A tryptophan, on a helix with a glutamate next door, was the landmark of the site we'll look at. It belonged to 8-oxo-dGTP diphosphatase from Thermodesulfobacteriota, and facing it was an antibody Fv. All structures and binding effects here came from computation, not measurement.

The target was: MRPTDWVPVVAAVVRRGDGRVLLAQRPSGAHAGLWEFPGGKVEPGETPEQALARELWEELGIGVEVGEVLATVEHRYPHIAIRMTAYACRLVEGEPRGLHGQAVAWASPVEMSRYPMPEADVPIARLVAAGAPSPP

The starting design was: VH: EVKLQESGGGLVQPGGSLKLSCATSGFTISKYIMYWVRQTPEKRLEWVAYIRPLYNLKYYPDTVKGRFTISRDNAKNTLYLQMSRLKSEDTAMYYCARFDRETSSLYWGQGTTVTVSS VL: DIVLTQSPSSLSASLGDTITITCHASQNIESYLSWYQQKPGNIPKLLIYKASNLHTGVPSRFSGSGSGTGFTLTISSLQPEDIATYYCQQDFDPNITFGGGTKLEIK

Predicted starting complex, target first:
């Protein structure tokens, strides 16, 4: 059954004070070189908020306060079907850095289309871009 | 004035248990990453636990995972380390420490000695 | 965990010398490295933070340099009170790690 097939995944939309949004680039694996909103799978016994706080800390060395849901994206890749829930997050601890070889970037909303992304991330990037102020 | 004072160290037999305390004052413990770091008799420094401000997330190296538990009592401004199934290699001076983000460094307590010997 | 390899493990030098201690990280840690001095019987004392920043009250004859994987602590005009063990520490990963230490002796 489709709803029970979905692996729950969480993703963070972390905004900086200048309106830029955090992206991380995969160093290896199926989507190597692609930029994504940081996050990961929800583990048994975790709330989505706990999973997201854990993933960002372990992967990028940052602490975030997890806020509202911005979007839910269901996507089927050849190897996995995911239900990705994107959360608005506020950076409250540390500066982003790739603890496992990831590159990091603070992207403006209007620059989002320049970052190659996994297909599941594209709708979230469009949402972020749609909220952007007019270009200078 | 920031102060960190450890207590609860002592002599313990292998397989035994001990609970360390770190009384703190001059800051709000729940707003900081707090560490337990030990210094072995060979003078090596190694972390053994830390606890984060948000979501009560706790971390341990593999050498102590499942044997040590870090916790804090925010009302008492006190950090704890519960140690169980102690081994001779756990013999060390144990420090509590606050992580200072501005200097990317530790603010050290005075230490308490744990000796695991038969 | 990020491994810090500190060299040399011990060092003997004369008063007034300039000495260097190195710390190599097993991965790029940018500038997230600090140096501590520990005299016998004392707790570690911060000397240098973020690779090159001198901590308040530390004599200017101490300096730090490096980024990425290679870092150096330099002590110029060596003084008798510099007898101590020196440690590097990384906090790039919150699973913080320390170098093995360098024991400095004065001839």
């Amino acid at each position: 059954m489709r709803p029970t097939d979905w692996v729950p995944v969480v993703a963070a939309v972390v905004r900086r004070g200048d309106g830029r949004v955090l992206l991380a680039q995969r160093p290896s694996g199926a989507h190597a070189g692609l930029w994504e909103f940081p996050g990961g799978k929800v583990e048994p016994g975790e709330t989505p908020e706990q999973a997201l706080a854990r993933e960002l800390w372990e992967e990028l060395g940052i602490g975030v306060e997890v806020g509202e849901v911005l979007a839910t994206v269901e996507h089927r890749y050849p190897h996995i079907a995911i239900r990705m829930t994107a959360y608005a997050c506020r950076l409250v601890e540390g500066e982003p850095r790739g603890l496992h070889g990831q590159a990091v970037a603070w992207a403006s909303p209007v620059e989002m289309s320049r970052y190659p992304m996994p297909e599941a991330d594209v709708p979230i990037a469009r949402l972020v871009a749609a909220g952007a102020p007019s270009p200078p | 004035e920031v102060k960190l004072q450890e207590s609860g160290g002592g002599l313990v037999q292998p397989g035994g248990s001990l609970k360390l305390s770190c009384a703190t004052s001059g800051f709000t413990i729940s707003k900081y990453i707090m560490y337990w770091v030990r210094q072995t008799p060979e003078k090596r420094l190694e972390w053994v636990a830390y606890i984060r401000p948000l979501y009560n997330l706790k971390y341990y190296p593999d050498t102590v995972k499942g044997r040590f538990t870090i916790s804090r009592d925010n009302a008492k401004n006190t950090l704890y380390l519960q140690m169980s199934r102690l081994k001779s290699e756990d013999t060390a001076m144990y420090y509590c420490a606050r992580f200072d983000r501005e200097t990317s460094s530790l603010y050290w307590g005075q230490g308490t000695t744990v000796t695991v010997s038969s | 965990d990020i491994v810090l390899t500190q060299s040399p493990s011990s060092l003997s030098a004369s008063l007034g010398d300039t000495i260097t201690i190195t710390c190599h990280a097993s991965q790029n840690i940018e500038s997230y490295l600090s140096w501590y001095q520990q005299k016998p019987g004392n707790i570690p004392k911060l000397l240098i933070y973020k690779a090159s920043n001198l901590h308040t009250g530390v004599p200017s004859r101490f300096s730090g340099s490096g980024s990425g994987t290679g870092f150096t602590l330099t002590i110029s005009s060596l003084q008798p009170e510099d007898i101590a063990t020196y440690y590097c520490q990384q906090d790039f990963d919150p699973n913080i790690t320390f170098g093995g230490g360098t024991k400095l002796e004065i001839k």

I'll label antibody residues HC or LC, for heavy or light chain, so any residue without a label is the target's. Numbering runs sequentially along each chain.

At the start, HC Ile33, HC Tyr50, HC Arg52, HC Tyr59 and LC Pro94 surrounded that tryptophan, Trp57. HC Tyr55 and HC Leu57 lay further along the helix, while LC Tyr32 and LC Phe92 met a loop at Arg97.

The first candidate combined HC L54K, HC R101N and LC F92Y. HC Leu54 had only grazed Val64, Glu65 and Val92. HC Arg101 had touched Glu93 and hydrogen-bonded to the Val92 backbone, and LC Phe92 had rested on Arg97 and Leu99, its backbone bonding to Arg97. The predicted outcome was a tighter binder, which became the running best. HC Lys54 formed a salt bridge with Glu65, HC Asn101 gave up the Val92 bond, and LC Tyr92 kept the old contacts. The salt bridge was a plausible contributor, though no substitution was tested alone.

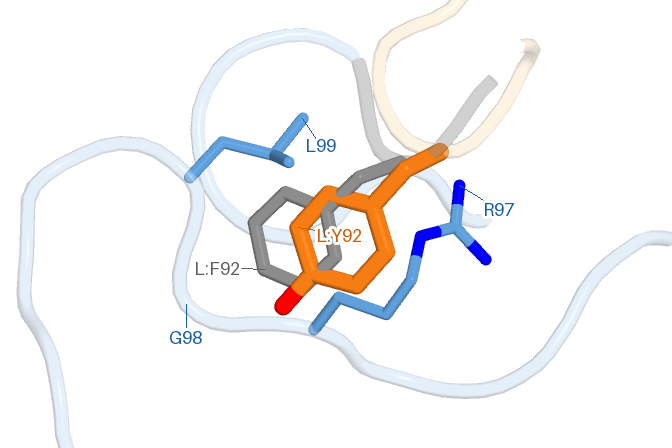
LC F92Y beside Arg97 and Leu99, with the old side chain gray, the new one orange and target residues blue. Here and below, any dashes link polar atoms that lie close in one sampled model; a bond that most other predictions lack is treated as absent in the text.

Next came LC P94Q, replacing a proline that sat against Trp57. Predicted affinity for the target was about the same, and the running best stood. The glutamine also touched Trp57, perhaps making it an even exchange. Hydrogen bonds appeared from the HC Tyr55 backbone to Gln50 and from LC Tyr32 to Arg97, without evident benefit.

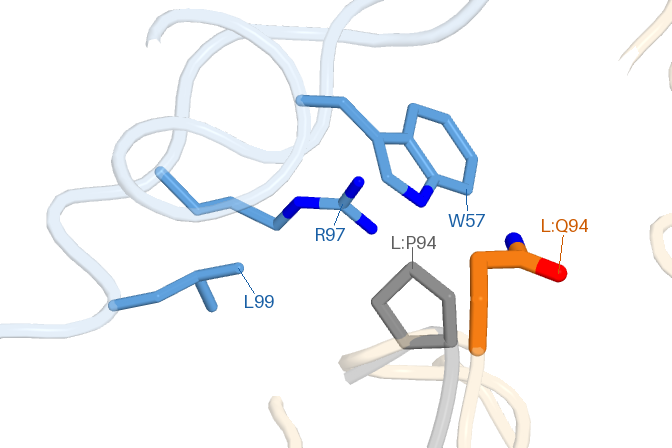
LC P94Q with Trp57, Arg97 and Leu99.

LC E30R reversed the charge of a glutamate that had no stable contact with the target. Following this substitution, the antibody was predicted to bind more strongly, and the change was carried forward. The arginine hydrogen-bonded to the Pro96 backbone, and LC Tyr32 gained a hydrogen bond to Glu95. Those bonds may have helped, as may replacing a negative charge near the acidic Glu95.

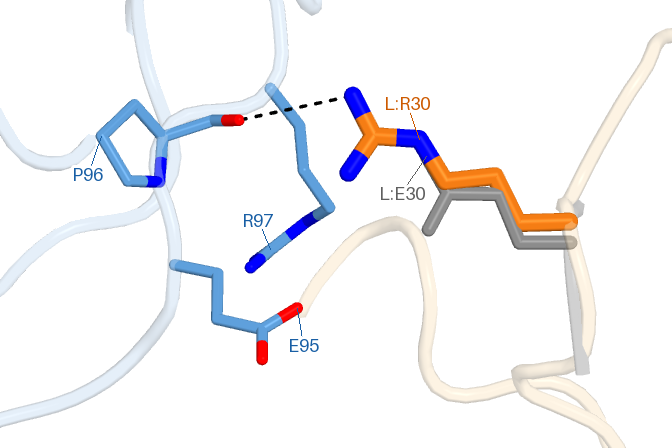
LC E30R near Glu95, Pro96 and Arg97.

HC Y55M replaced a tyrosine that lay across Glu49, Gln50 and Ala53 and hydrogen-bonded to the Val66 backbone. Compared with the running best, it was predicted to reduce affinity, and it was dropped. Methionine still reached Glu49 and Ala53, but the Gln50 contact and Val66 bond disappeared, along with the neighbouring HC Lys54 salt bridge. A rigid ring tipped with a hydroxyl probably steadied this loop better than a flexible chain could.

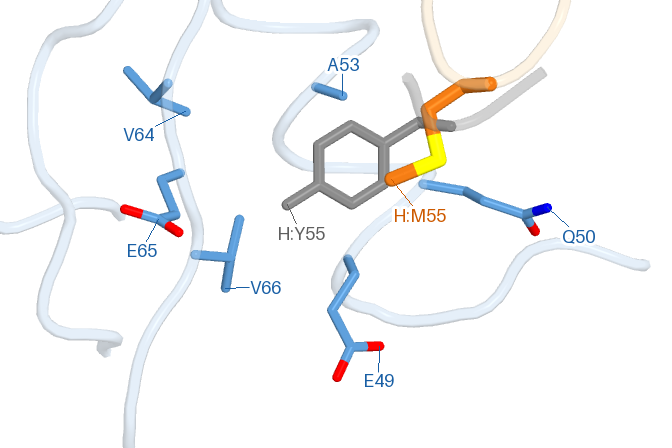
HC Y55M among Glu49, Gln50, Ala53, Glu65 and Val66.

Another candidate paired HC E102R with LC P94Q. The glutamate had made no lasting contact, and the proline had leaned on Trp57. The computed result was a binder likely looser than the running best, so the pair was set aside. The antibody docked differently, with HC Arg102 against Trp57 and LC Gln94 just brushing Arg97. Since LC P94Q alone had been neutral earlier, the arginine or the combination may have caused the shift.

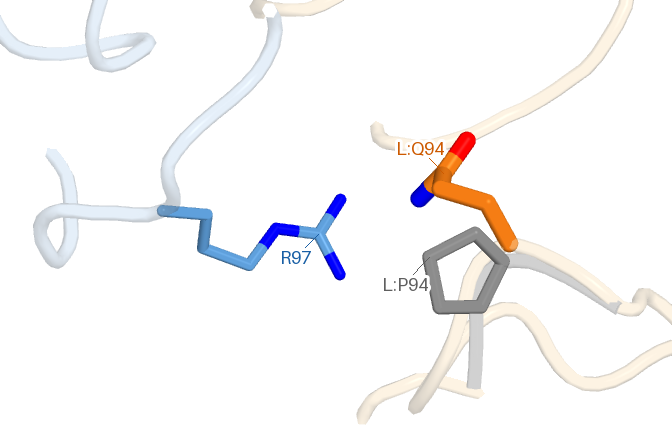
LC P94Q near Arg97, with the old binder laid onto the new pose.

Then came HC R52F with HC Y59F. Both original residues had touched Trp57, and the tyrosine had also contacted and hydrogen-bonded to Glu58. Predicted affinity worsened sharply, and neither substitution was kept. HC Phe52 met Trp57 and Gly63, while HC Phe59 stayed against Trp57 and Glu58 but had no hydroxyl to bond with. New hydrogen bonds elsewhere, to Gln50 and Arg97, did not compensate. Losing the hydroxyl, the positive charge or both probably suited this glutamate-rich surface poorly.

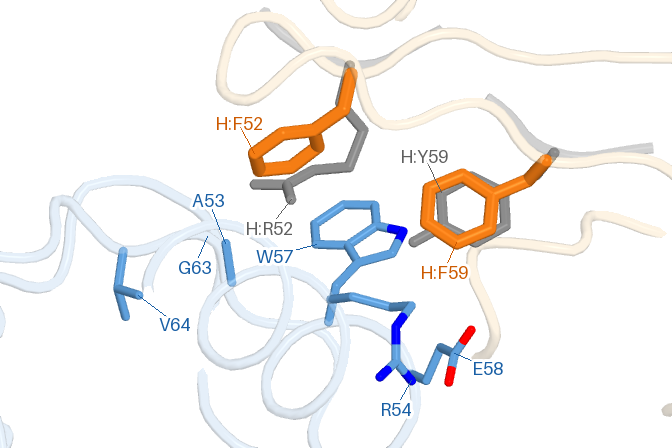
HC R52F and HC Y59F around Trp57, Glu58 and Gly63.

HC N101D, LC Y92F and LC D93S arrived together. The asparagine had skimmed Glu93, the tyrosine had engaged Arg97 and Leu99, and the aspartate had scarcely reached Leu99. Following these substitutions, the candidate was expected to bind more weakly, and it was discarded. Its contacts hardly changed and did not explain the result. Repulsion between HC Asp101 and Glu93 was one possibility.

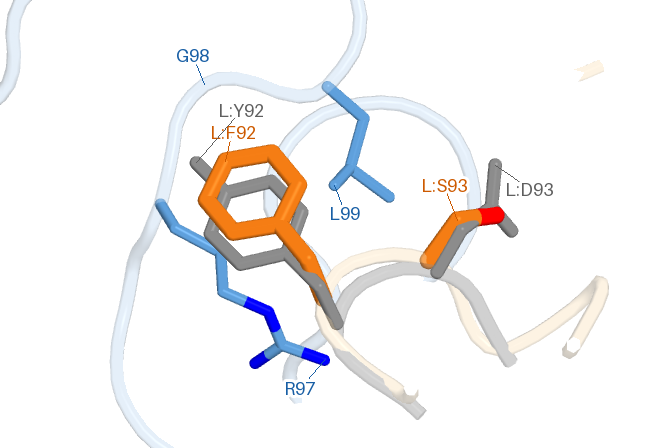
LC Y92F and LC D93S beside Arg97, Gly98 and Leu99.

HC T103G removed a side chain with no regular partner on the target. Compared with the running best, it was predicted to roughly preserve affinity, and the threonine stayed. Glycine found no partner either, suggesting that this position contributed little to the interface.

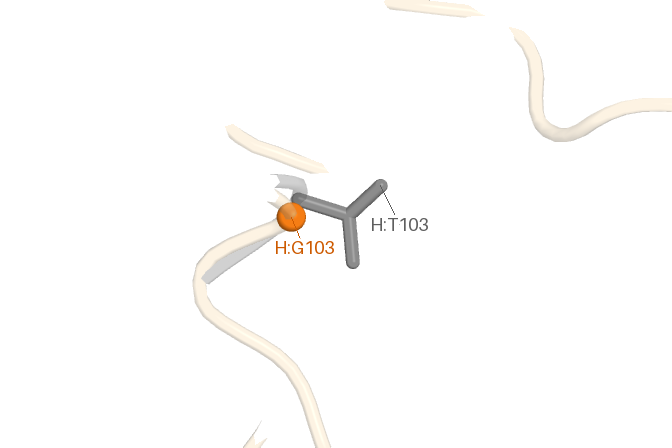
HC T103G, with no target residue close enough to draw.

HC N101G trimmed away the asparagine at the fringe of Glu93. The modelled outcome was a binder on par with the running best, which remained unchanged. Glycine lost even that faint contact, so the asparagine side chain had probably been adding little.

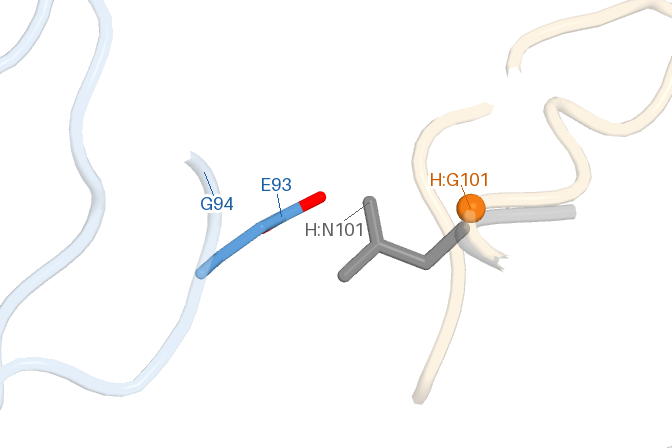
HC N101G near Glu93 and Gly94.

LC Y92M exchanged the ring that rested on Arg97 and Leu99 for a flexible chain. Predicted affinity fell steeply, and the tyrosine was retained. Methionine preserved the packing and backbone hydrogen bond with Arg97 but lost Leu99, and LC Arg30 let go of Pro96. A broad aromatic ring was probably better able to span Arg97 and Leu99.

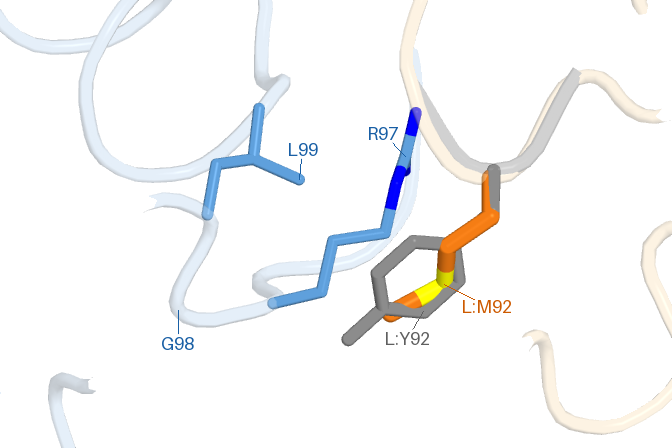
LC Y92M against Arg97, Gly98 and Leu99.

The next candidate joined LC D93G to LC P94Q. The aspartate had only brushed Leu99, while the proline had contacted Trp57. With this pair, the antibody was predicted to bind more strongly, and it became the running best. LC Gln94 touched both Trp57 and Glu58, LC Gly93 remained at the edge of Leu99, and the HC Tyr55 backbone hydrogen-bonded to Gln50. Meanwhile, HC Ile33 left Trp57 and LC Arg30 lost its Pro96 bond, which was evidently dispensable here. Why might the glutamine fare differently this time? Glycine may have let the loop settle into a better fit, or removing the aspartate may have helped by itself. LC D93G was never tried alone.

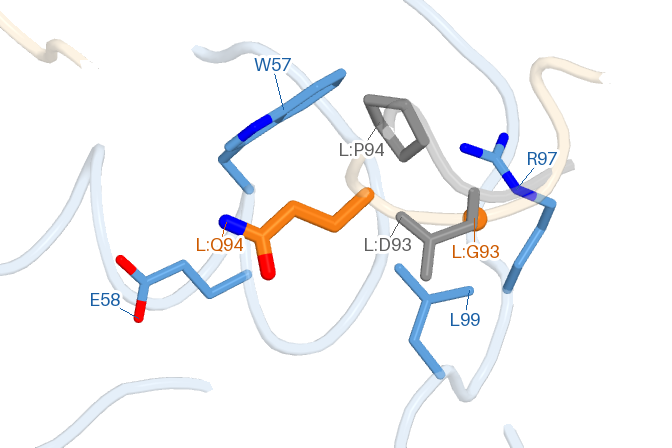
LC D93G and LC P94Q with Trp57, Glu58, Arg97 and Leu99.

HC Y55F and HC Y59M changed two tyrosines along the helix. The first had covered Glu49, Gln50, Ala53 and Val66, bonding to the Val66 backbone, and the second had flanked Trp57 and bonded to Glu58. Against the running best, the pair was predicted to reduce affinity greatly, and it was rejected. No reliable bound arrangement emerged to inspect. Losing the hydroxyls was a plausible cause, as was losing the ring of HC Tyr59.

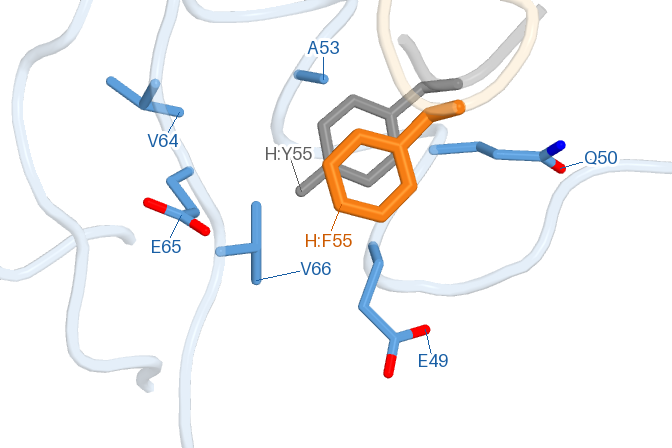
HC Y55F with Glu49, Gln50, Ala53 and Val66.

HC L57E came with LC Y92Q. The leucine had nestled against Ala53 and Arg54, and the tyrosine against Arg97 and Leu99. The prediction was a far looser binder, and the running best stood. The antibody could not be placed on the target with confidence. Polar side chains may have been poor replacements for nonpolar packing surfaces, though their effects could not be separated.

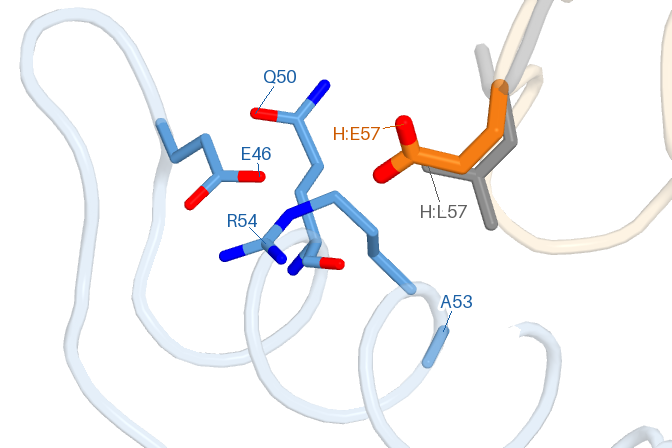
HC L57E near Gln50, Ala53 and Arg54, with the variant laid onto the earlier design's pose.

HC L57F and LC Q94R enlarged that same leucine and the glutamine beside Trp57 and Glu58. Computed affinity worsened, and neither was carried forward. The phenylalanine added contact with Gln50. The arginine touched Trp57, bonded to the Gly61 backbone and formed a salt bridge with Glu93, but pressed close to the positive Arg97. Despite further contacts gained elsewhere, HC Arg52 and HC Lys54 lost their salt bridges to Glu93 and Glu65, and HC Tyr55 lost its Gln50 bond. Repulsion and these losses probably outweighed the gains.

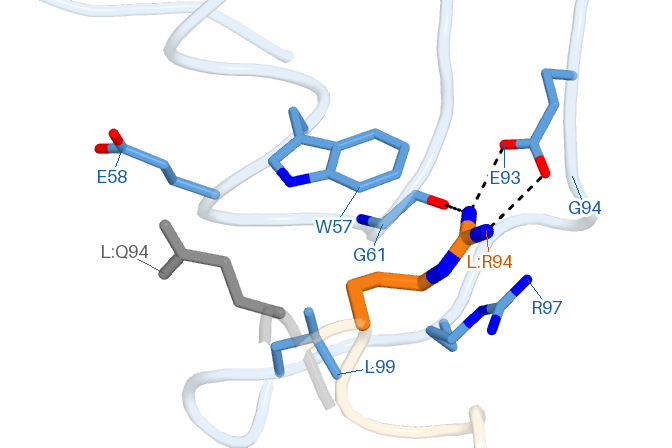
LC Q94R among Trp57, Gly61, Glu93 and Arg97.

HC Y59W replaced the tyrosine that adjoined Trp57 and hydrogen-bonded to Glu58. Following this substitution, the antibody was expected to bind about as strongly as before, and the tyrosine stayed. Tryptophan reproduced both the packing and the hydrogen bond, and HC Ile33 regained Trp57. The indole NH presumably stood in for the hydroxyl.

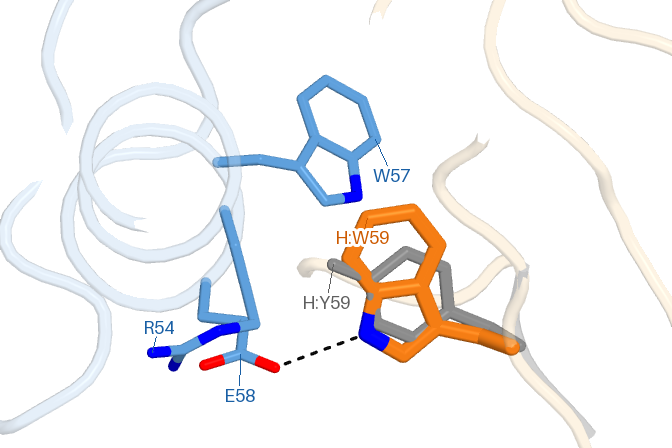
HC Y59W beside Arg54, Trp57 and Glu58.

A further candidate combined HC N56K, HC L57W and LC Y92F. The asparagine had grazed Gln50, the leucine had met Ala53 and Arg54, and the tyrosine had spanned Arg97 and Leu99. Compared with the running best, the combination was predicted to weaken binding greatly, and it was dropped. There was no trustworthy complex to explain why. Tryptophan might have crowded the helix, but either of the other substitutions could have contributed.

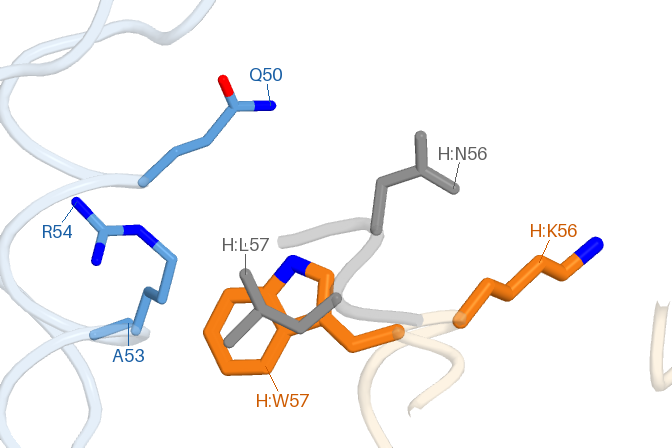
HC N56K and HC L57W near Gln50, Ala53 and Arg54.

The best design overall therefore carried HC L54K and HC R101N, together with LC E30R, LC F92Y, LC D93G and LC P94Q. It was predicted to bind far better than the start, with a confidently modelled interface.

Its sequence was: VH: EVKLQESGGGLVQPGGSLKLSCATSGFTISKYIMYWVRQTPEKRLEWVAYIRPKYNLKYYPDTVKGRFTISRDNAKNTLYLQMSRLKSEDTAMYYCARFDNETSSLYWGQGTTVTVSS VL: DIVLTQSPSSLSASLGDTITITCHASQNIRSYLSWYQQKPGNIPKLLIYKASNLHTGVPSRFSGSGSGTGFTLTISSLQPEDIATYYCQQDYGQNITFGGGTKLEIK

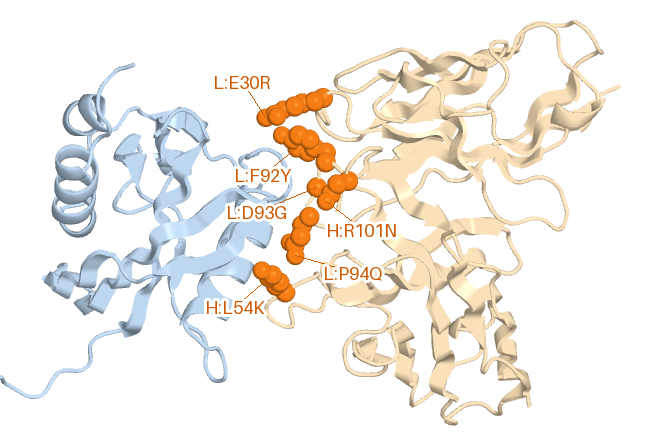
The whole final complex, with the target pale blue, the binder pale orange and side chains that differ from the start as orange spheres.

So what did this target want? The predictions favored enclosing Trp57 with side chains that could both pack and make polar contacts: HC Tyr50, which was never varied, HC Arg52, which also paired with Glu93, and an aromatic hydrogen-bond donor at HC position 59, either tyrosine or tryptophan, for Glu58. Along the helix, they favored HC Tyr55 reaching the Val66 backbone and the moderately sized, nonpolar HC Leu57, although its replacements were tested only in combination. Across Arg97 and Leu99, they favored a ring at LC position 92, tyrosine in the best design.

Around that core, the predictions leaned toward positive charge near target glutamates, with LC Arg30 near Glu95 and probably HC Lys54 at Glu65, and toward LC Gly93 and LC Gln94 as a pair. They disfavored methionine in place of the contacting tyrosines, and combinations that removed the hydrogen bond to Glu58, enlarged or charged HC Leu57, or put arginine at HC position 102 or LC position 94. Above all, they favored keeping the aromatic contacts and their hydrogen bonds intact while adjusting the residues around them.